Editing a minibinder against lumazine synthase

The surface in question is a stretch of helices, with neighbouring strands and loops, on 6,7-dimethyl-8-ribityllumazine synthase, a riboflavin-pathway enzyme from a gammaproteobacterium. The binder is a helical protein of 69 residues. Every structure and every change in binding here comes from a computer prediction, with nothing measured at the bench.

The target: MTEIGKTEINIDKKDYSQYHILIISTSWNREIIDRMREDAISELREFKVNKIHNIEVPGAFELSQAAEKFIDSYDAVLALGTIIKGETYHFEVLAHETARSLSQVSISNKKPVIFGVLTTDNELQAKQRAEVKGSEYAKSLIKMIDLFSKDAAD

The starting binder: SVERFRELVDEAAEEGAFSDEAMEEMAELVKDMTDEEVFAAYREHPEMYSDYPELLGILQLAQAAEANQ

Predicted structure:
């Protein structure tokens, strides 16, 4: 009750095995990203999702380009990456533009695209967030699949 | 509406969480907002994009639905 915003999402016990999921991961900060990806795949499998493809791109900027290129073949996209303030001259612009461009891919294709790009002040924060966020992003993806399905336009 | 949306974002950033009630109110407010207005509310809290993917999901769902009209 005291953990408002926790990812204990009310997801119907559906069979999600028919959905094709694309995970796009950056190669930058690989240790952090690998942890999130492994946790996300494990969580998706708890919802019986087993049609999961993984691709890798150099950095956060390329996430939306890859999502745009491949989303026609999938039902949803999980984009994983990091943008760290101490490593990025225009941190706020890059974080904002990455979130906007990924959201535009979702809007244009009417399919959910989860922004799993850790936007933190430093690498230690990113490592700490990565301990939990991969599983949480997977749950958010499932919830958004449900919501897009109820909207019926997809 | 823009001011109320910003208040909800600022409160969530301070508290580190969104309530279900806040999320429902934000979903209604977004219907009358442009994406530029929504992203302006998040600009000073870039960590919220990734901490609460539901925020971007609300925008995606609402604007994808409008593209059909």

Each step edits the incumbent, the best design so far, and is compared with it. At the outset that is the starting binder, which has no reliable modelled position on the target.

Q: After L56M/N68T, is predicted binding up, down or flat?

A: Flat. Both edits lie in the binder's last helix and are mild, keeping one side chain nonpolar and the other polar. Neither design docks convincingly, so there are no contacts to compare, and the incumbent stays.

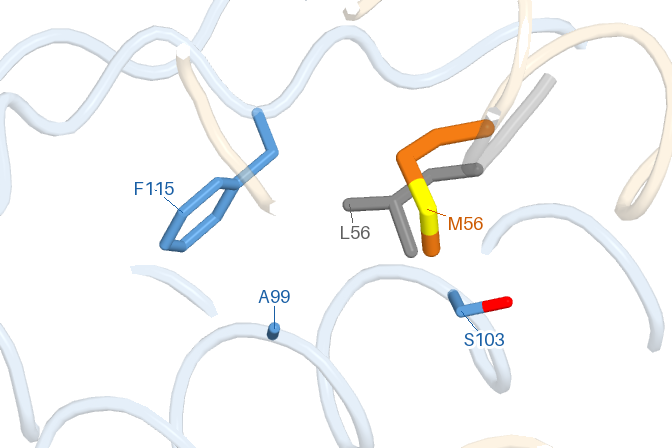
L56M near target Ala99, Ser103 and Phe115, with the old side chain gray, the new one orange and target residues blue, as in all the close-ups. In every panel, a dashed line is a polar contact in that particular model; the text follows the consensus of the predictions, so the two can differ.

Q: Does P53K/L56E raise, lower or preserve predicted binding?

A: It lowers it. Two nonpolar residues of the last helix become charged, which could be costly if they need to be buried. With no trustworthy placement before or after, that remains a guess, and the pair is dropped.

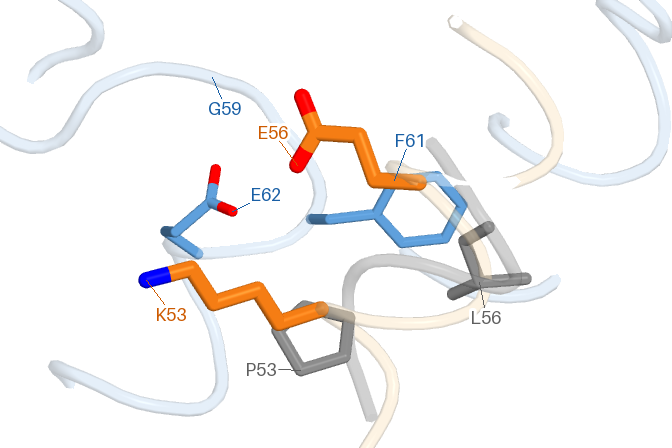
P53K/L56E with target Gly59, Phe61 and Glu62, the old binder laid onto the new pose.

Q: In which direction does Y52F push predicted binding?

A: Nowhere; it stays about level. This binder loop residue keeps its ring and loses its hydroxyl. The binder still finds no definite position, and Tyr52 remains.

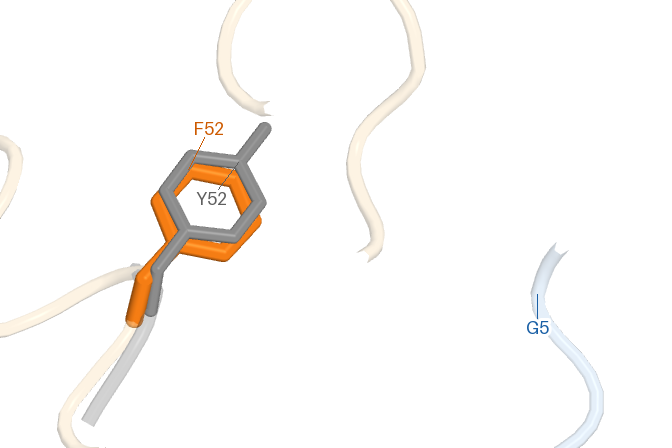
Y52F near target Gly5.

Q: Is complex formation predicted to be favoured or disfavoured by Y49L?

A: Strongly favoured. With tyrosine at this position in its fourth helix, the binder has no settled pose. With leucine it docks, resting the new side chain on target Ala95, His96, Ala99 and Phe115. Alanines and a phenylalanine make a shallow, greasy patch, which plausibly suits leucine better than a long ring with a polar tip. This design becomes the incumbent.

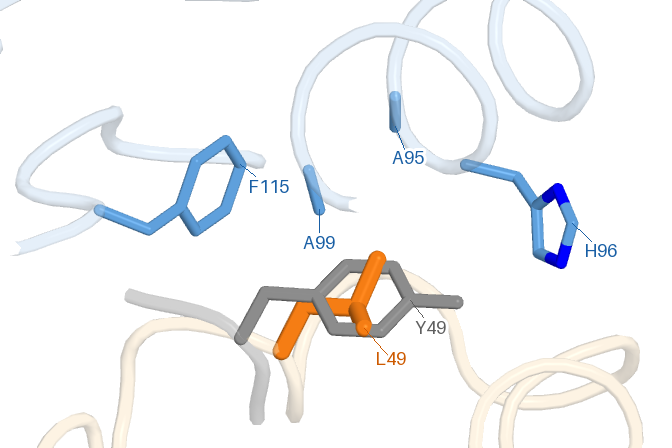
Y49L with target Ala95, His96, Ala99 and Phe115.

Q: Would S50R hurt how this binder sticks to the target?

A: Yes, it is predicted to hurt badly. Next door to Leu49, the binder's Ser50 lies against target Phe115 and hydrogen-bonds to Tyr137 and the backbone of Val117. Arginine leaves the binder without a dependable pose, probably because so long a side chain cannot fit where serine nestles. Serine stays.

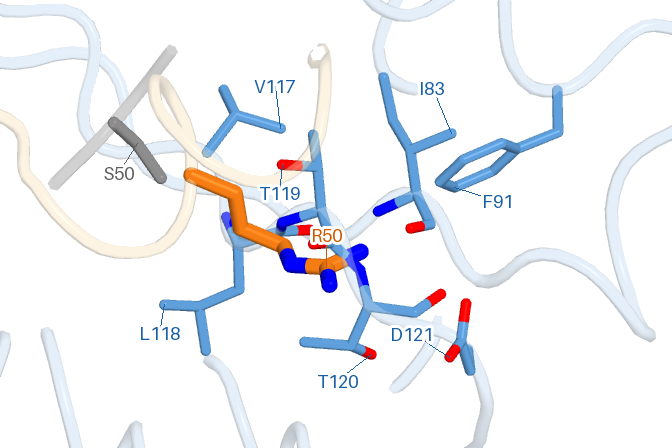
S50R laid onto the earlier pose, with target residues including Phe91, Val117, Leu118 and Thr119.

Q: Up, down or flat: what is the prediction for L49V/A67T?

A: Far down. The docking that came with Leu49 is lost, and the pair is discarded. Valine is shorter and branches close to the backbone, so it may fail to reach the patch around target Ala99 and Phe115. The binder's Ala67 has no consistent contact, which makes valine the likelier cause, though neither edit is tested alone.

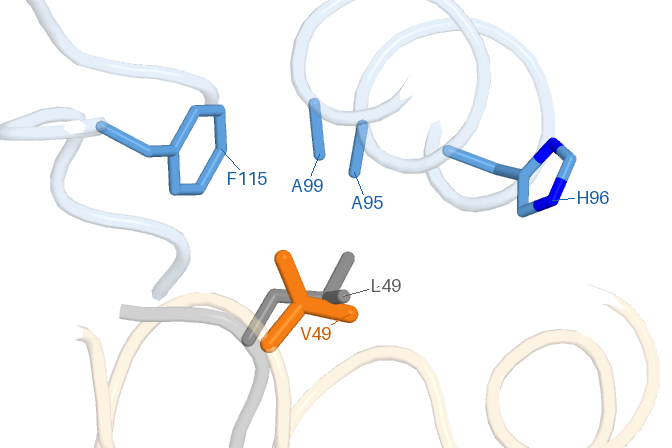
L49V with target Ala95, His96, Ala99 and Phe115.

Q: Is E54I expected to raise, lower or preserve binding?

A: To raise it. Glu54, early in the binder's last helix, hydrogen-bonds to target Ser140 and leans on Met144. Isoleucine gives up the bond but touches both residues and adds Ile9 and Lys143. Nonpolar neighbours, including the carbon stem of that lysine, seem to prefer a hydrocarbon to a charge.

Elsewhere, the backbone of binder Asp51 gains a hydrogen bond to target Lys133 and binder Tyr52 meets target Thr7, while binder Gln60 leaves target Ile107. E54I joins the incumbent.

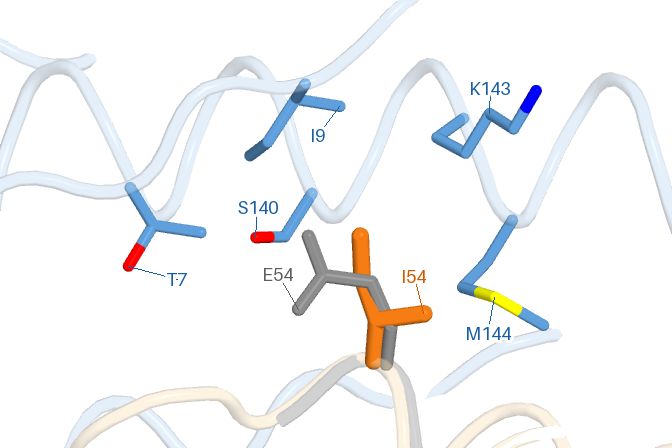
E54I with target Thr7, Ile9, Ser140, Lys143 and Met144.

Q: Which way does A17D/L61Y move modelled binding?

A: Downward. Binder Ala17, in a loop, only grazes target Ile4, and aspartate holds no lasting contact. In the last helix, Tyr61 keeps leucine's contacts with target Leu147, Phe148 and Asp151 and adds a hydrogen bond to Asp151, but binder Ile54 loses target Ile9. The larger ring may disturb the neighbouring fit, although the aspartate could also be responsible. Neither is kept.

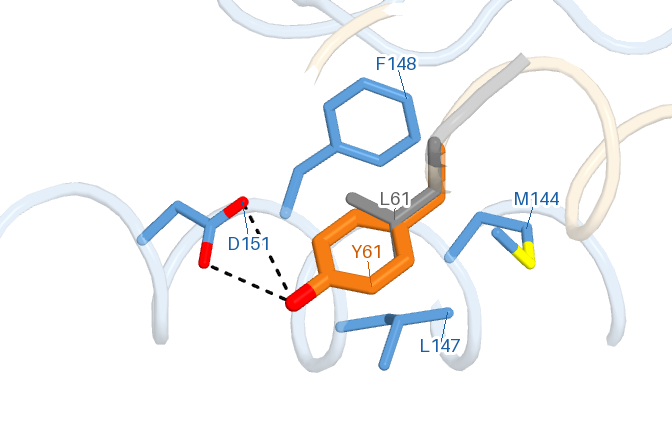
L61Y with target Met144, Leu147, Phe148 and Asp151.

Q: Does the prediction favour or disfavour the complex after A17I/A64S?

A: It disfavours it. Binder Ile17 reaches target Lys143, and Ser64, in the last helix, touches target Ile107 as well as alanine's partner Lys110. The whole binder shifts, however. Its Arg4 and Glu15 gain salt bridges to target Asp151 and Lys143, while its Asp35 loses one to Arg100 and its Phe39 leaves His96 and Ala99. The new contacts apparently do not repay the lost ones, and the incumbent stands.

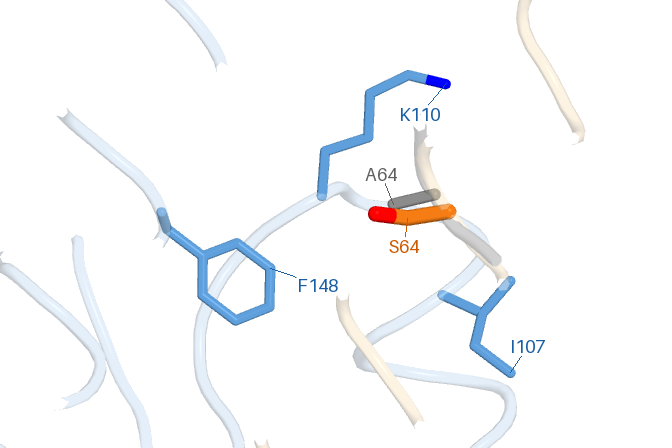
A64S with target Ile107, Lys110 and Phe148.

Q: Would M23Y be expected to hurt binding?

A: Yes. Met23, in the binder's second helix, sits against target Thr7, which tyrosine hardly reaches. A stiff ring may be less able to adapt there than a flexible chain. Binder Asp35 and Tyr52 pick up contacts with target Gln104 and Gly5, but these fall short, and methionine stays.

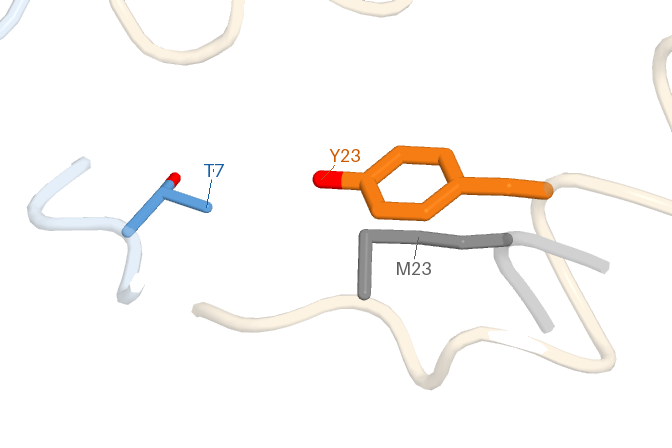
M23Y near target Thr7, the old binder laid onto the new pose.

Q: Does D20L/Y52H send predicted binding up, down or neither?

A: Down. Position 20, in the binder's second helix, makes no regular contact either way. In the loop, the smaller histidine loses tyrosine's hold on target Thr7. That loss may matter, as may exposing a leucine to water, and both edits are set aside.

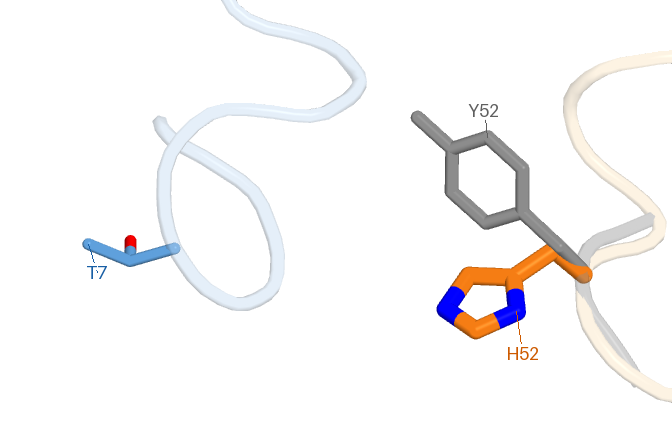
Y52H near target Thr7.

Q: Will F39Q/A64V raise, lower or preserve computed binding?

A: Lower it. Phe39, in the binder's third helix, spreads across target His96, Ala99, Arg100 and Ser103, whereas glutamine merely brushes His96 and Arg100. Binder Leu49 also loses target Ala99. Val64 adds target Ile107 to its Lys110 contact, so the missing ring is the more obvious suspect, though the pair cannot prove it. The incumbent is unchanged.

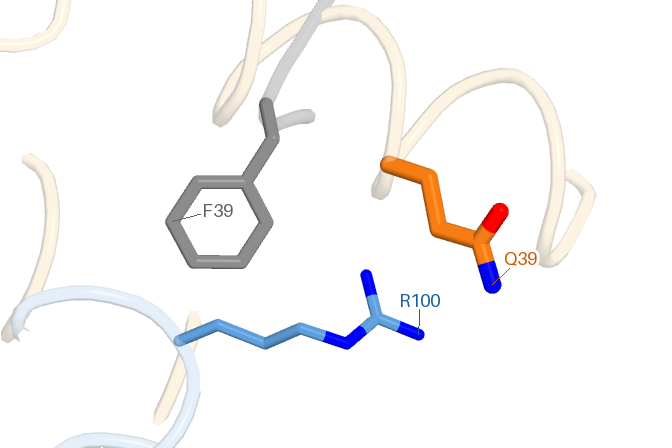
F39Q near target Arg100, the old binder laid onto the new pose.

Q: In which direction does M23E/P53F push the binding prediction?

A: Steeply downward. Binder Met23 rests on target Thr7, and Pro53, at the start of the last helix, tucks against target Ile114 and Tyr137. With a charge at one site and a bulky ring at the other, no credible pose survives, and the pair is rejected.

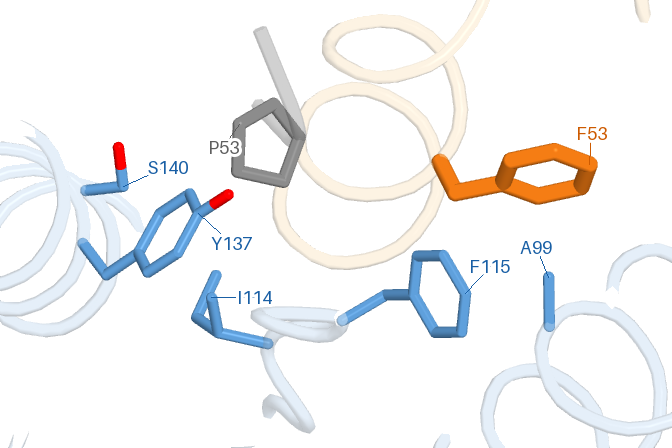
P53F laid onto the earlier pose, with target residues including Ile114, Phe115, Tyr137 and Ser140.

Q: Is the modelled complex favoured or disfavoured by E36Q/P53F?

A: Heavily disfavoured, and the pose is lost again. Glu36, in the binder's third helix, only skims target Arg100, so glutamine has little contact to disrupt. Two collapses sharing P53F point to the phenylalanine, without isolating it. Proline is compact and suits the start of a helix, where a large ring may crowd the target. Pro53 stays.

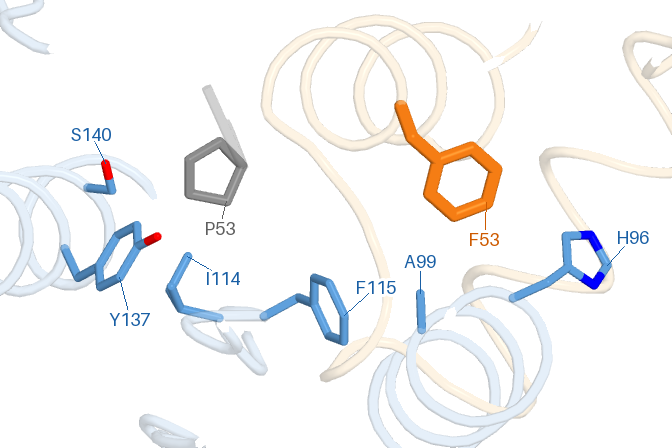
P53F laid onto the earlier pose, with target residues including His96, Ile114, Phe115 and Tyr137.

Q: Would Q60R hurt the binder's predicted grip?

A: Yes, severely. From the middle of the binder's last helix, Gln60 hydrogen-bonds to target Ser103, Ser106 and the backbone of Val113. With arginine the binder no longer docks reliably. Glutamine's amide both donates and accepts hydrogen bonds, while arginine's longer, charged side chain only donates and probably cannot satisfy this site. Glutamine is retained.

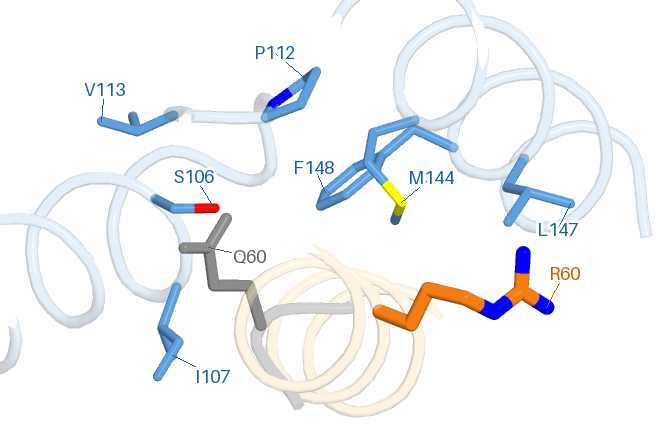
Q60R laid onto the earlier pose, with target residues including Ser106, Ile107, Pro112 and Val113.

Q: With D35I/Q63M, is expected binding up, down or flat?

A: Up. In the binder's third helix, Asp35 forms a salt bridge with target Arg100, and isoleucine trades it for packing on Arg100, Ser103, Gln104 and Ile107. In the last helix, Met63 touches target Ile107 just as glutamine does. An exposed salt bridge is often worth little, and nonpolar cover around Ile107 may be worth more, but the credit belongs to the pair.

Farther away, binder Ser50 gains hydrogen bonds to target Thr119 and binder Pro53 moves from Ile114 to Glu136, while binder Tyr52 and Ala64 let go of Thr7 and Lys110. Both edits enter the incumbent.

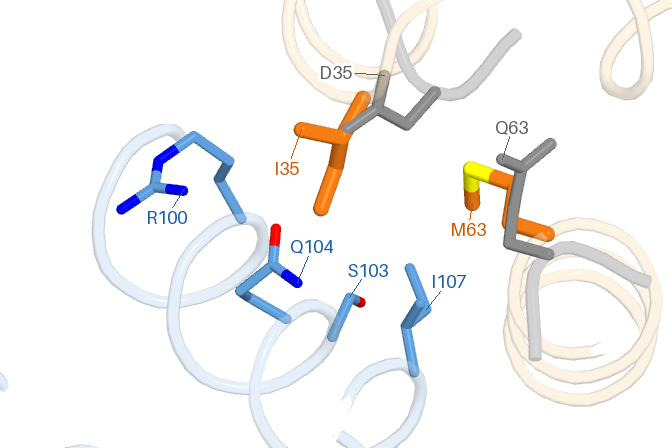
D35I/Q63M with target Arg100, Ser103, Gln104 and Ile107.

Q: Does A17E/Y42F raise, lower or preserve modelled binding?

A: It raises it. Binder Ala17 has no steady partner by now, and glutamate reaches target Lys6. Their opposite charges may help, though the contact is packing with no salt bridge. Position 42, in the binder's third helix, stays clear of the target before and after, and binder Ser50 loses its bond to the backbone of target Thr119. The contacts explain little of this gain, but both edits are carried forward.

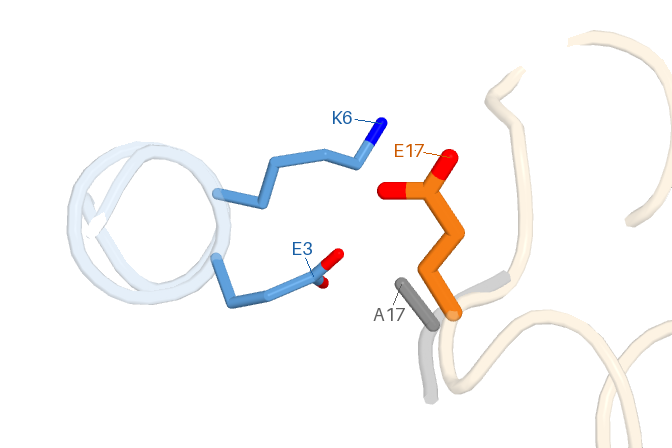
A17E with target Glu3 and Lys6.

Q: Where does F39L take predicted binding?

A: Downward. Leucine still meets target His96, Ala99 and Arg100, but loses phenylalanine's contact with Ser103 and its backbone hydrogen bond to His96. Binder Ile35 and Leu49 lose target Gln104 and Ala99, although binder Ile58 gains Met144. Together with the glutamine variant, this suggests that the site needs the breadth of the ring as well as its nonpolar character. Phe39 stays.

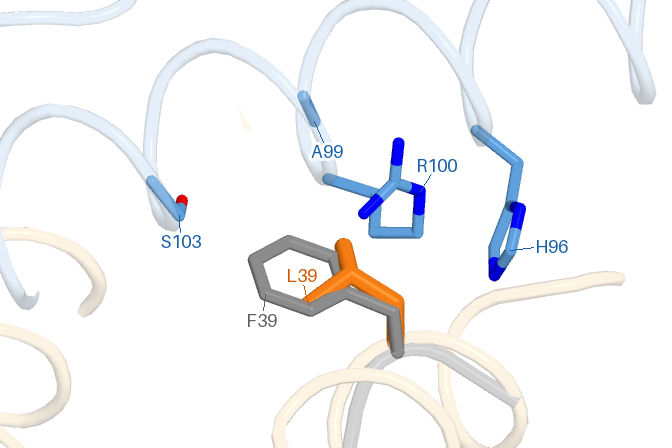
F39L with target His96, Ala99, Arg100 and Ser103.

Q: Is complex formation predicted to be favoured or disfavoured by S50D?

A: Strongly disfavoured. Aspartate finds plenty to do, touching target Phe115 and Leu118, hydrogen-bonding to Thr119 and Lys133 and forming a salt bridge with Arg129. Yet serine's bonds to target Val117 and Tyr137 disappear, as does binder Asp51's bond to Lys133. Since arginine also fares badly, this site seems to need something small and uncharged, and the edit is dropped.

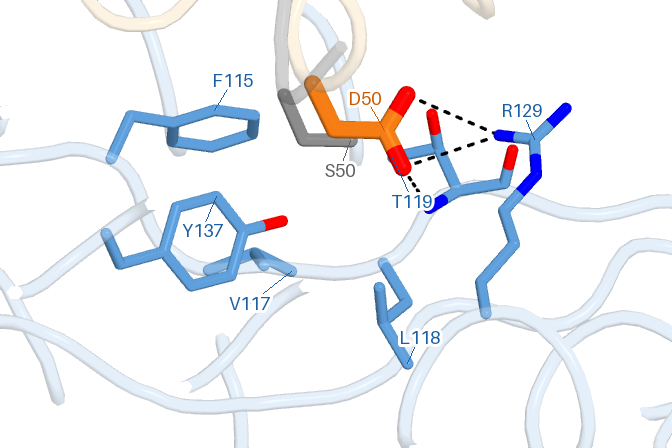
S50D with target Phe115, Val117, Leu118, Thr119, Arg129 and Tyr137.

The best design overall carries A17E/D35I/Y42F/Y49L/E54I/Q63M. It has a confidently modelled interface and is predicted to bind far better than the starting binder.

Its sequence: SVERFRELVDEAAEEGEFSDEAMEEMAELVKDMTIEEVFAAFREHPEMLSDYPILLGILQLAMAAEANQ

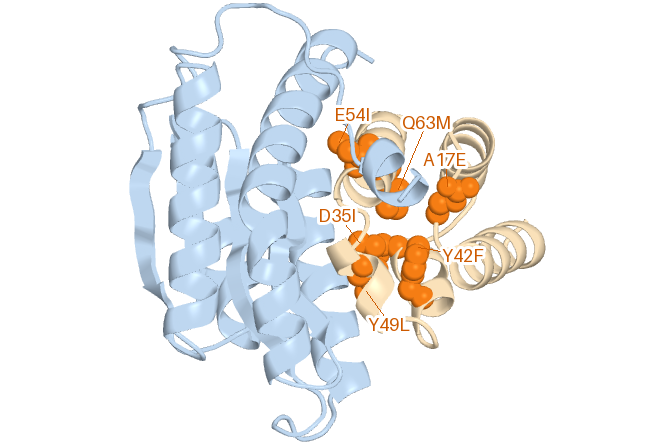
The final complex, with the target pale blue, the binder pale orange and the side chains that differ from the start as orange spheres.

What, then, does this target want? The predictions favour well-fitted nonpolar side chains: leucine at binder position 49 against target Ala99 and Phe115, phenylalanine at 39 across the helix from His96 to Ser103, and isoleucine at 54 beside Ile9 and Met144. Isoleucine at 35 and methionine at 63, covering target Ile107, are supported as a pair, as are the binder's Glu17 and Phe42. Its Pro53, against target Tyr137, and Leu61, against Leu147 and Phe148, appear best left alone.

Among these, the predictions favour two neutral polar residues on the binder: Ser50, bonded to the backbone of target Val117, and Gln60, bonded to Ser103, Ser106 and the backbone of Val113. They argue against a charge at 50, arginine at 60, a smaller side chain at 39, tyrosine at 49 or 23, and probably valine at 49 or a large ring at 53. They also caution against prizing a new salt bridge or hydrogen bond when it costs the fit already in place.